# A nanobody against an LptE family protein, one trial at a time

The target was an LptE family protein from unclassified Flavobacteriales, numbered from the first residue shown: MKKFLYIPLILILSSCGFYTFSGASINADIKNIKIGYFINEAENFKANLDRDITQKLTDFIIEQTDLSVNSNNYEIEINGKIISYDISPISISSNDFANQNRLSISVNVDFKNYINEKENYNQNFTRYVDYKSDQNLEEIESELTDQILEEICVDIFNKTFVNW

The binder was a nanobody, also numbered straight along its chain, and it started as: EVQLVESGGGLVQPGGSLRLSCAASGSDSRFHISAWYRQAPGKGRELVAGILSDGNTHYADSVKGRFTISRDNAKNTLYLQMNSLRPEDTAVYYCAFGRYYFGRKGPEDYWGQGTLVTVSS

Folding the sequences together gives this model.
């Protein structure tokens, strides 16, 4: 006799659905999205940044929605460009924060909704990470850029699909 | 794990003001989307106001023009300034933070325990 294995699990699952924070409601008429390859227009170049953000955004949308990615038949379209890749020292007080750099990435996104044009937007998205000046950027750059691009993709997703 | 603590609720007369705060604490408390919800006795939980990481805001029609949502990124704190309060604003107010928006496949969000706001003379 299996006495405890299923009853607590079923009760837990039943109670979680009433209090979700989910801002997403995708119009049922929207089934397909075109995701354009991001164009890298930044003057300071990191190899594969354009491929990385395009793939990360695509994977995020596939994993988090019921949309299909389709370049030939779509109701909505995202096109983007990487517009800056910047490393700058942090200006600080005497509390030793002068020993940090800020890596910042900005992208521009043009979103079209052909079902509901009032949802169209063109917007910049910027995220950054701070790292110690004594760290070798070449050793940590991929990890820092991966974190920044993930944050940017979340921001793009929320702007695009949040329905309050 | 992220823990959200609301404060600033209480008893206030009609026409009065309150400022709710929601402080996020824990090892990783970054957010991309946040909101205030409320639940009146015997009613379902409803959205009051929301804010995206880019500062874009949304308000329920019943509070538009009276309430202001804002946040302080340095303190990782969400605020709700409530002005011109009415008896129908009486509810438990909850803050909610979402790190990721995940469509219809379920939430990955955090909720506070709630703070009671009572508006009566």
């Amino acid at each position: 006799m299996k006495k405890f294995l299923y009853i607590p699990l079923i009760l837990i699952l039943s109670s979680c659905g009433f209090y979700t924070f989910s801002g997403a409601s995708i119009n049922a008429d929207i089934k397909n999205i075109k995701i354009g390859y991001f164009i890298n227009e930044a003057e300071n170049f990191k190899a594969n940044l354009d491929r990385d953000i395009t793939q990360k955004l695509t994977d995020f949308i596939i994993e988090q929605t019921d949309l299909s990615v389709n370049s030939n038949n779509y109701e909505i379209e995202i096109n983007g460009k990487i517009i800056s890749y910047d490393i700058s020292p942090i200006s600080i007080s005497s509390n030793d924060f002068a020993n940090q750099n800020r890596l910042s990435i900005s992208v521009n996104v043009d979103f079209k909704n052909y079902i509901n044009e009032k949802e169209n937007y063109n917007q910049n998205f910027t995220r950054y990470v701070d790292y110690k000046s004594d760290q070798n950027l070449e050793e940590i750059e991929s990890e820092l850029t991966d974190q920044i691009l993930e944050e940017i993709c979340v921001d793009i997703f929320n702007k695009t699909f949040v329905n309050w | 794990e992220v823990q959200l603590v609301e404060s600033g609720g209480g008893l206030v007369q009609p026409g009065g003001s309150l400022r709710l705060s929601c402080a996020a604490s824990g090892s990783d408390s970054r957010f991309h989307i946040s909101a205030w919800y409320r639940q009146a006795p015997g009613k379902g939980r409803e959205l009051v106001a929301g804010i995206l990481s880019d500062g874009n805001t949304h308000y329920a029609d019943s509070v538009k023009g009276r309430f202001t949502i804002s946040r302080d990124n340095a303190k990782n704190t969400l605020y709700l300034q409530m002005n011109s309060l009415r008896p129908e604003d009486t509810a438990v107010y909850y803050c909610a933070f979402g790190r990721y928006y995940f469509g219809r496949k379920g939430p990955e969000d955090y909720w506070g325990q709630g703070t009671l706001v009572t508006v009566s003379s």

Every structure and every outcome that follows was computed from models of the complex; none was measured in an experiment.

## The second and third loops

Trial 1 made three substitutions in the binder: aspartate 54 to isoleucine, proline 107 to glycine and aspartate 109 to glutamate. Predicted binding of this binder to the target rose, and all three were carried forward into the reference. In the second loop, Asp54 had hydrogen-bonded to the target's Gln123, whereas Ile54 sat against Phe125, Asp155 and Lys159. In the third loop, residue 109 kept its contact with Phe21, while its side-chain hydrogen bond moved from the backbone of Phe21 to that of Thr20. Residue 107 had little contact either way. The whole pose shifted, so credit can't be divided among the three, though a greasy side chain plausibly suited the spot beside Phe125.

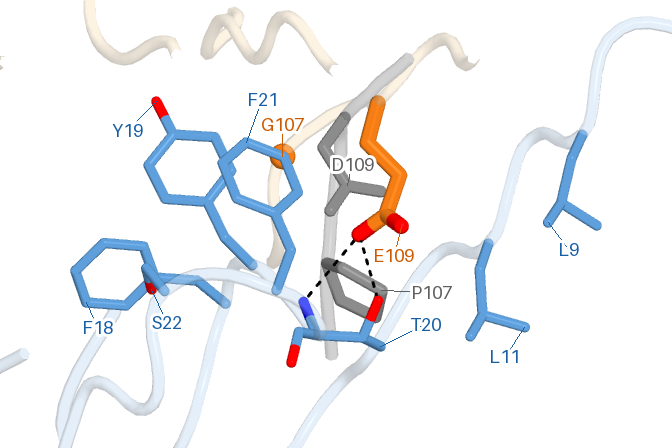
Aspartate 109 to glutamate and proline 107 to glycine, with the old side chains gray, the new ones orange and the target's residues, including Phe18 to Ser22, blue. The close-ups each come from a single predicted structure, whose polar contacts are dashed; the text follows the consensus of the predictions, so the two can differ.

Trial 2 stayed mostly in the third loop: glycine 98 to leucine, tyrosine 100 to leucine and tyrosine 110 to phenylalanine. Against the target, this triple form was predicted to perform on a par with the reference, which stayed as it was. Leu98 settled against the target's Phe21, which Gly98 had only grazed. Leu100 kept Phe60 and Val154, gave up Phe18 and picked up Phe157. Residue 110 had no steady contact before or after. A gain at one position may have offset a cost at another, but the trial couldn't separate them.

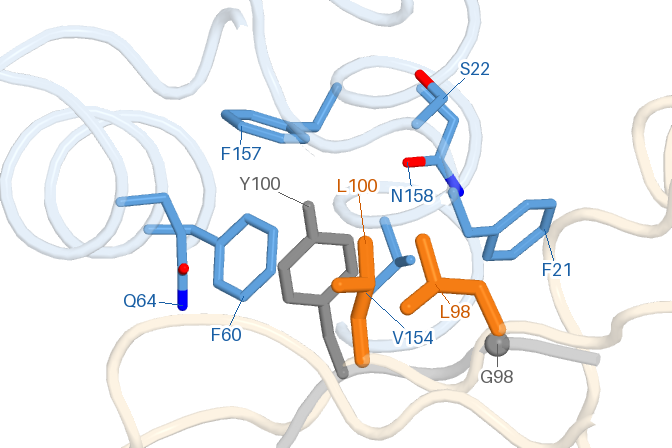
Tyrosine 100 to leucine and glycine 98 to leucine, drawn with target residues including Phe21, Phe60, Val154 and Phe157.

Trial 3 was a single substitution, arginine 99 to asparagine. This variant was predicted to bind the target less tightly than the reference, so Arg99 stayed. Neither side chain had a steady contact with the target, yet the modelled pose moved. The contacts don't explain the loss.

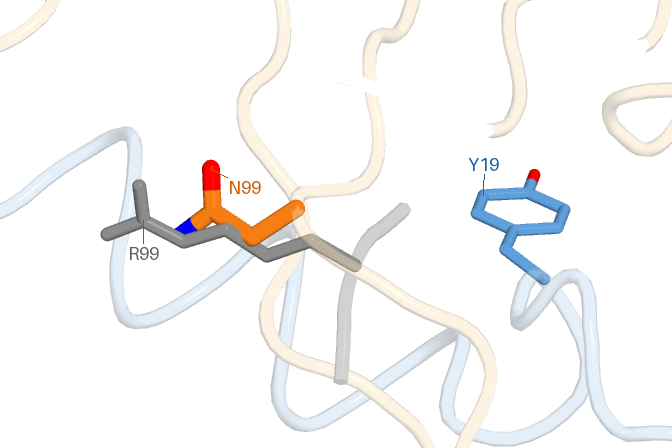
Arginine 99 to asparagine, drawn with the target's Tyr19.

Trial 4 returned to position 98 alone, with glycine 98 to isoleucine. The consequence for complex formation with the target was a predicted gain, and Ile98 joined the reference. Glycine has no side chain, and here it had just brushed the target's Phe21; isoleucine lay against both Phe21 and Ser22. The likely reason is simple: a hydrophobic side chain now covered part of an aromatic one.

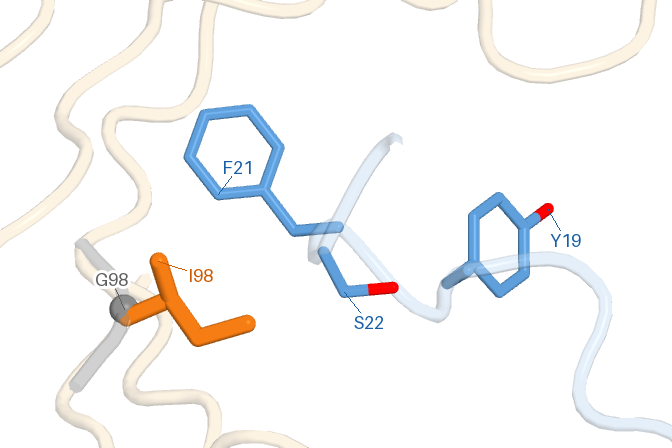
Glycine 98 to isoleucine, drawn with the target's Tyr19, Phe21 and Ser22.

Trial 5 took tyrosine 101 to serine. Predicted binding to the target stayed level, and the reference was unchanged. Both side chains made only glancing contact with Phe60, Glu63 and Gln64 of the target. Removing a large aromatic ring probably cost little because the ring had so little to hold.

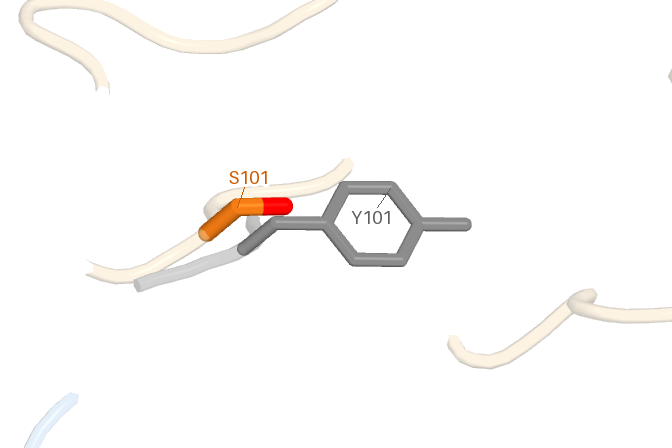
Tyrosine 101 to serine, with no target residue close enough to be drawn.

## Across all three loops

Trial 6 moved to the second loop, with leucine 52 to asparagine. Against the target, the Asn52 form was predicted to perform worse than the reference, and Leu52 was kept. Both residues touched the target's Asn158 and Trp164, so the list of partners hardly changed at this position. Around it, though, Leu47 of the binder lost its contact with Trp164, and Arg104 lost a backbone hydrogen bond to Glu63. A polar amide was probably a poorer match for Trp164 than leucine's hydrocarbon side chain.

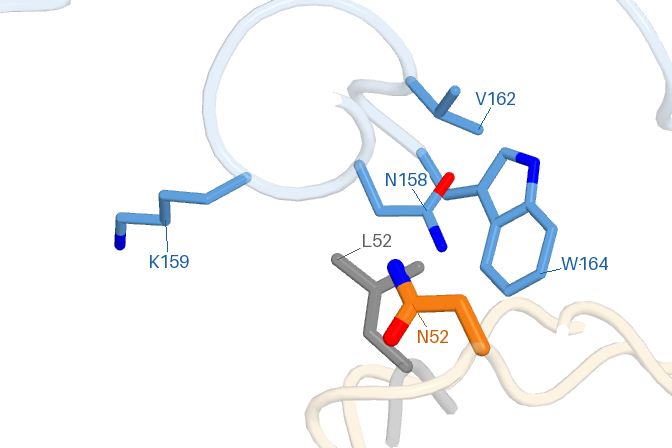
Leucine 52 to asparagine, drawn with the target's Asn158, Lys159, Val162 and Trp164.

Trial 7 took glutamate 109 back to aspartate, this time by itself. The variant was predicted to bind the target about as tightly as the reference, which kept Glu109. The glutamate had contacted Tyr19, Thr20 and Phe21 and hydrogen-bonded to the backbone of the last two. The shorter aspartate retained only the contact with Thr20. The contacts alone would have suggested a cost, and they don't explain why none appeared.

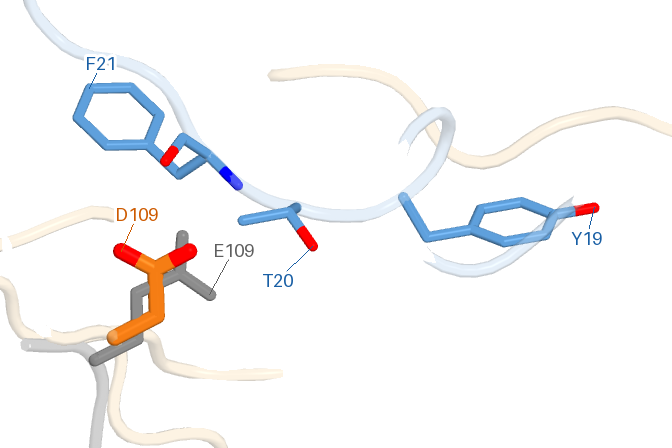
Glutamate 109 to aspartate, drawn with the target's Tyr19, Thr20 and Phe21.

Trial 8 turned to the first loop, with isoleucine 33 to leucine. For complex formation with the target, the predicted consequence was no difference, and Ile33 remained. Both side chains rested on Phe21, Asn158 and Trp164; leucine exchanged Ser22 for Val162. The two are hydrophobic and equal in size, which probably explains why they were interchangeable.

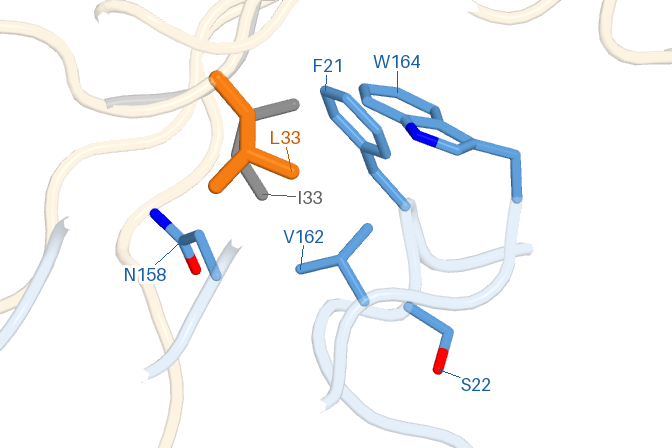
Isoleucine 33 to leucine, drawn with target residues including Phe21, Asn158, Val162 and Trp164.

Trial 9 tested leucine 52 to isoleucine. Predicted binding to the target held level, and the reference stood. Ile52 kept the contacts with Asn158 and Trp164. Set beside the asparagine result, this suggests that hydrophobic character mattered more here than the exact branching of the side chain.

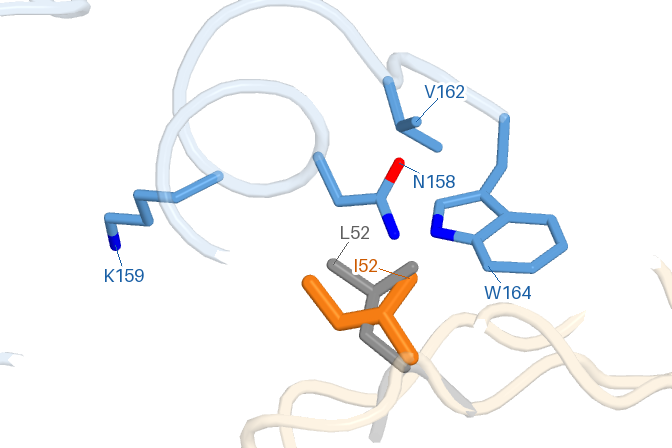
Leucine 52 to isoleucine, with the old binder laid onto the new pose and the target's Asn158, Lys159, Val162 and Trp164 drawn.

## From the second loop outward

Trial 10 stayed in the second loop, with asparagine 56 to aspartate. Against the target, the Asp56 form was predicted to perform better than the reference, and it was carried forward. Asn56 had merely grazed the target's Lys159, whereas Asp56 formed a salt bridge with it. Opposite charges are the natural explanation: the neutral amide couldn't offer lysine a charged partner.

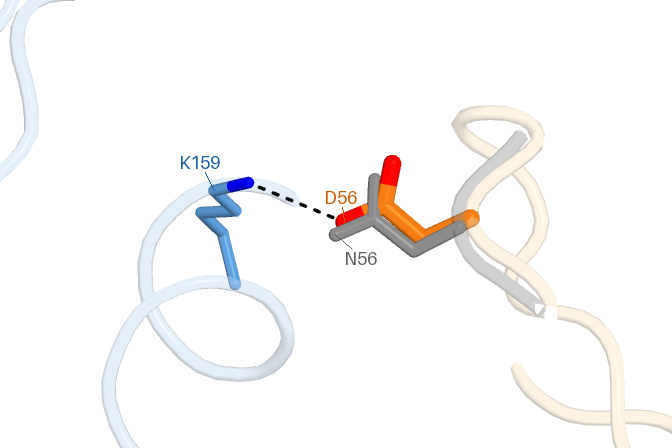
Asparagine 56 to aspartate, drawn with the target's Lys159.

Trial 11 combined leucine 52 to valine, histidine 58 to isoleucine and phenylalanine 102 to tyrosine. This variant was predicted to bind the target far less tightly than the reference, so none was kept. Val52 lost Val162 and Trp164 and only skimmed Asn158. Ile58 still met Trp164. Tyr102 kept Lys56, Phe60 and Glu150, and added a side-chain hydrogen bond to the backbone of Lys56. The smaller valine may have reached too little of the target, but the three effects weren't isolated.

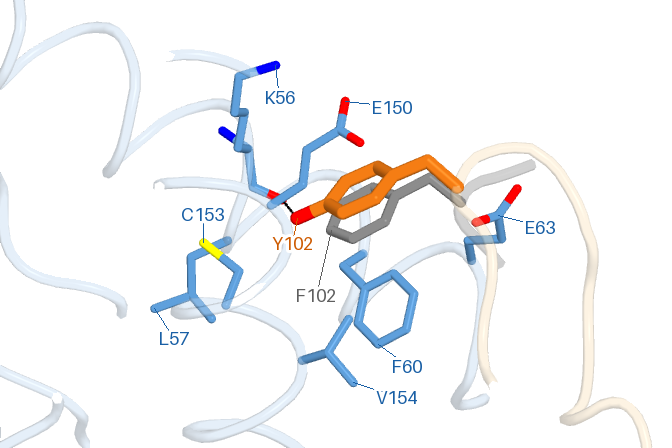
Phenylalanine 102 to tyrosine, drawn with target residues including Lys56, Phe60, Glu150 and Val154.

Trial 12 joined arginine 30 to lysine, glycine 50 to leucine and glycine 107 to leucine. The consequence for complex formation was a large predicted loss, and the reference held. Lys30 preserved the salt bridge with the target's Glu151. The new leucines even added contacts, Leu50 with Val162 and Trp164, and Leu107 with Phe21. Elsewhere, His32 lost its hydrogen bond to Glu151, and Phe102 lost Lys56. Bulk in place of two glycines may have disturbed those neighbors, though no single substitution can be blamed.

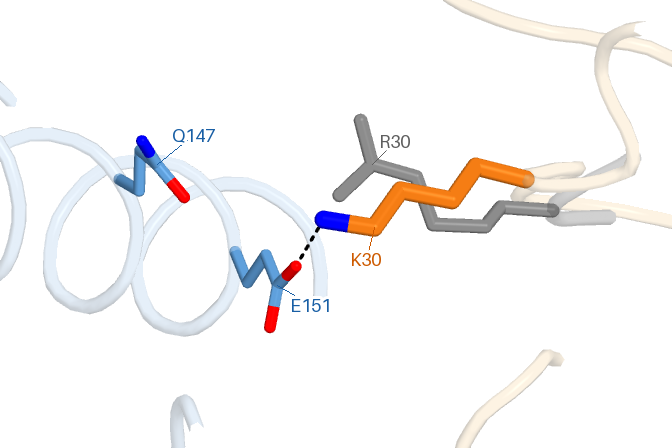
Arginine 30 to lysine, drawn with the target's Gln147 and Glu151.

Trial 13 brought in isoleucine 54 to tyrosine, phenylalanine 102 to serine and lysine 105 to tyrosine. Predicted binding to the target dropped sharply, and all three were set aside. Tyr54 kept Phe125 and Asp155 and gained a side-chain hydrogen bond to the backbone of Thr126. Ser102 lost the contacts with Lys56 and Phe60, and Tyr105 gave up a salt bridge with Asp66 for contact with Gln64. Losing that charge pair could have contributed, but the trial didn't isolate it.

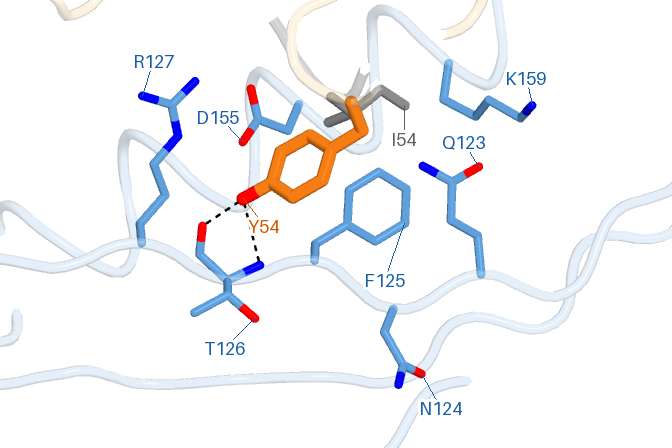
Isoleucine 54 to tyrosine, drawn with target residues including Phe125, Thr126, Asp155 and Lys159.

Trial 14 combined serine 34 to phenylalanine, tyrosine 100 to phenylalanine and glutamate 109 to valine. Against the target, this form was predicted to perform worse than the reference, which didn't change. Phe34, like Ser34, only grazed Trp164. Phe100 held on to Phe157 but lost Phe60, Gln64 and Val154. Val109 lost Tyr19, and His32 lost its hydrogen bond to Glu151. The shrunken contact around residue 100 is one possible reason among several.

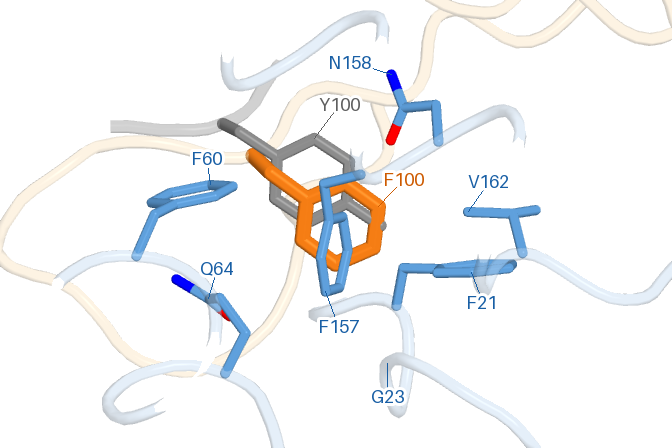
Tyrosine 100 to phenylalanine, drawn with target residues including Phe60, Gln64, Phe157 and Asn158.

Trial 15 made histidine 58 to phenylalanine, tyrosine 100 to leucine and phenylalanine 102 to lysine together. The variant was predicted to bind the target much less tightly than the reference, and nothing was carried over. Phe58 still met Trp164. Leu100 kept only Val154, and Lys102 lost Phe102's contacts with Lys56 and Glu150, just grazing Phe60 and Glu63. A charged side chain was probably a poor substitute for an aromatic one beside Phe60, but its share of the loss is unknown.

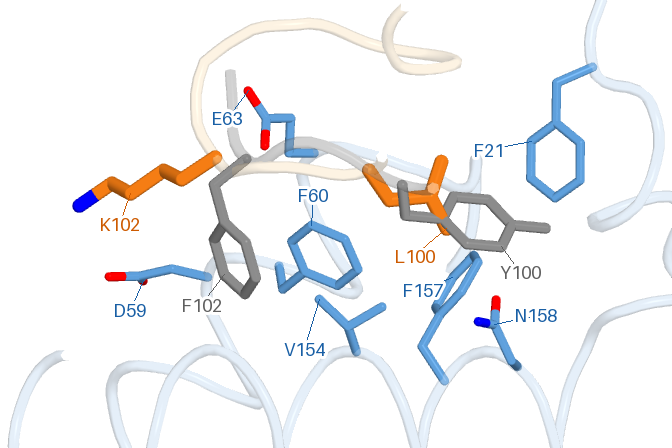
Tyrosine 100 to leucine and phenylalanine 102 to lysine, drawn with target residues including Phe60, Glu63, Val154 and Phe157.

## The second loop again

Trial 16 took serine 53 to asparagine. The predicted consequence for complex formation was no difference, and Ser53 stayed. Serine had hydrogen-bonded to the target's Arg127 and Asp155. Asparagine kept Asp155, added Asn158 and met Arg127 through its own backbone. Both side chains are polar and can hydrogen-bond, which probably kept the result even.

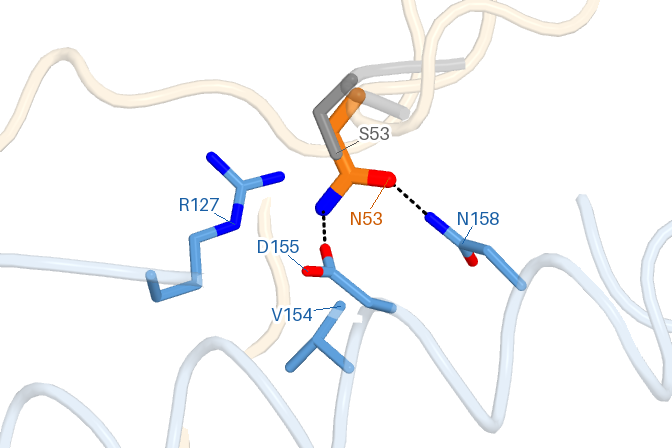
Serine 53 to asparagine, drawn with the target's Arg127, Val154, Asp155 and Asn158.

Trial 17 took isoleucine 54 to valine. Predicted binding to the target stayed level, and Ile54 was retained. Valine kept Phe125 and Asp155 but lost Lys159. It is slightly smaller yet still hydrophobic, which was apparently enough.

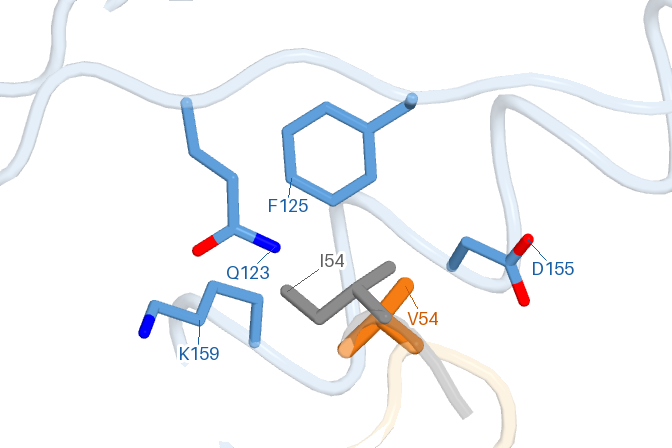
Isoleucine 54 to valine, drawn with the target's Gln123, Phe125, Asp155 and Lys159.

## The assembled interface

The overall best was the reference left by trial 10, with Ile54, Asp56, Ile98, Gly107 and Glu109. It was predicted to bind far better than the starting design, in a confidently modelled pose: EVQLVESGGGLVQPGGSLRLSCAASGSDSRFHISAWYRQAPGKGRELVAGILSIGDTHYADSVKGRFTISRDNAKNTLYLQMNSLRPEDTAVYYCAFIRYYFGRKGGEEYWGQGTLVTVSS

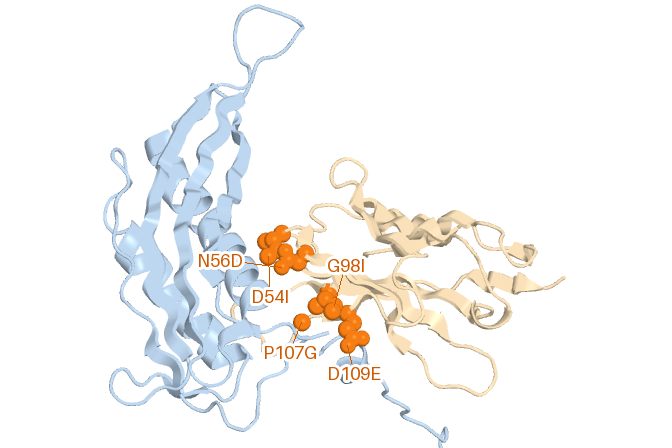
The whole final complex, with the target pale blue, the binder pale orange and the side chains that differ from the start shown as orange spheres.

## What this target wants from a binder

The clearest lessons come from single substitutions. The predictions favor an acid at binder position 56, facing the target's Lys159, and isoleucine rather than glycine at 98, against Phe21. At 52 they favor leucine or isoleucine near Trp164 and count against asparagine; valine appeared only in a losing combination. At 33, isoleucine and leucine served equally, as did isoleucine and valine at 54. Serine and asparagine were equivalent at 53, where hydrogen bonds reach Asp155. Arg99 is best kept, although its contacts don't say why.

Some positions looked forgiving. Residue 101 tolerated serine, and 109 accepted either acid, while valine there was tried only in a losing group.

Other lessons carry more doubt. Phe102 contacts Lys56, Phe60 and Glu150, and all three combinations that replaced it lost heavily, so keeping it is prudent, though unproven. Tyr100 is also a cautious choice: leucine there was level in one combination and part of a large loss in another. Keeping Lys105 opposite Asp66, and Arg30 and His32 near Glu151, fits the modelled charges and hydrogen bonds. Finally, the predictions give no support for adding bulk at glycines 50 and 107 together, even where it brings new contacts.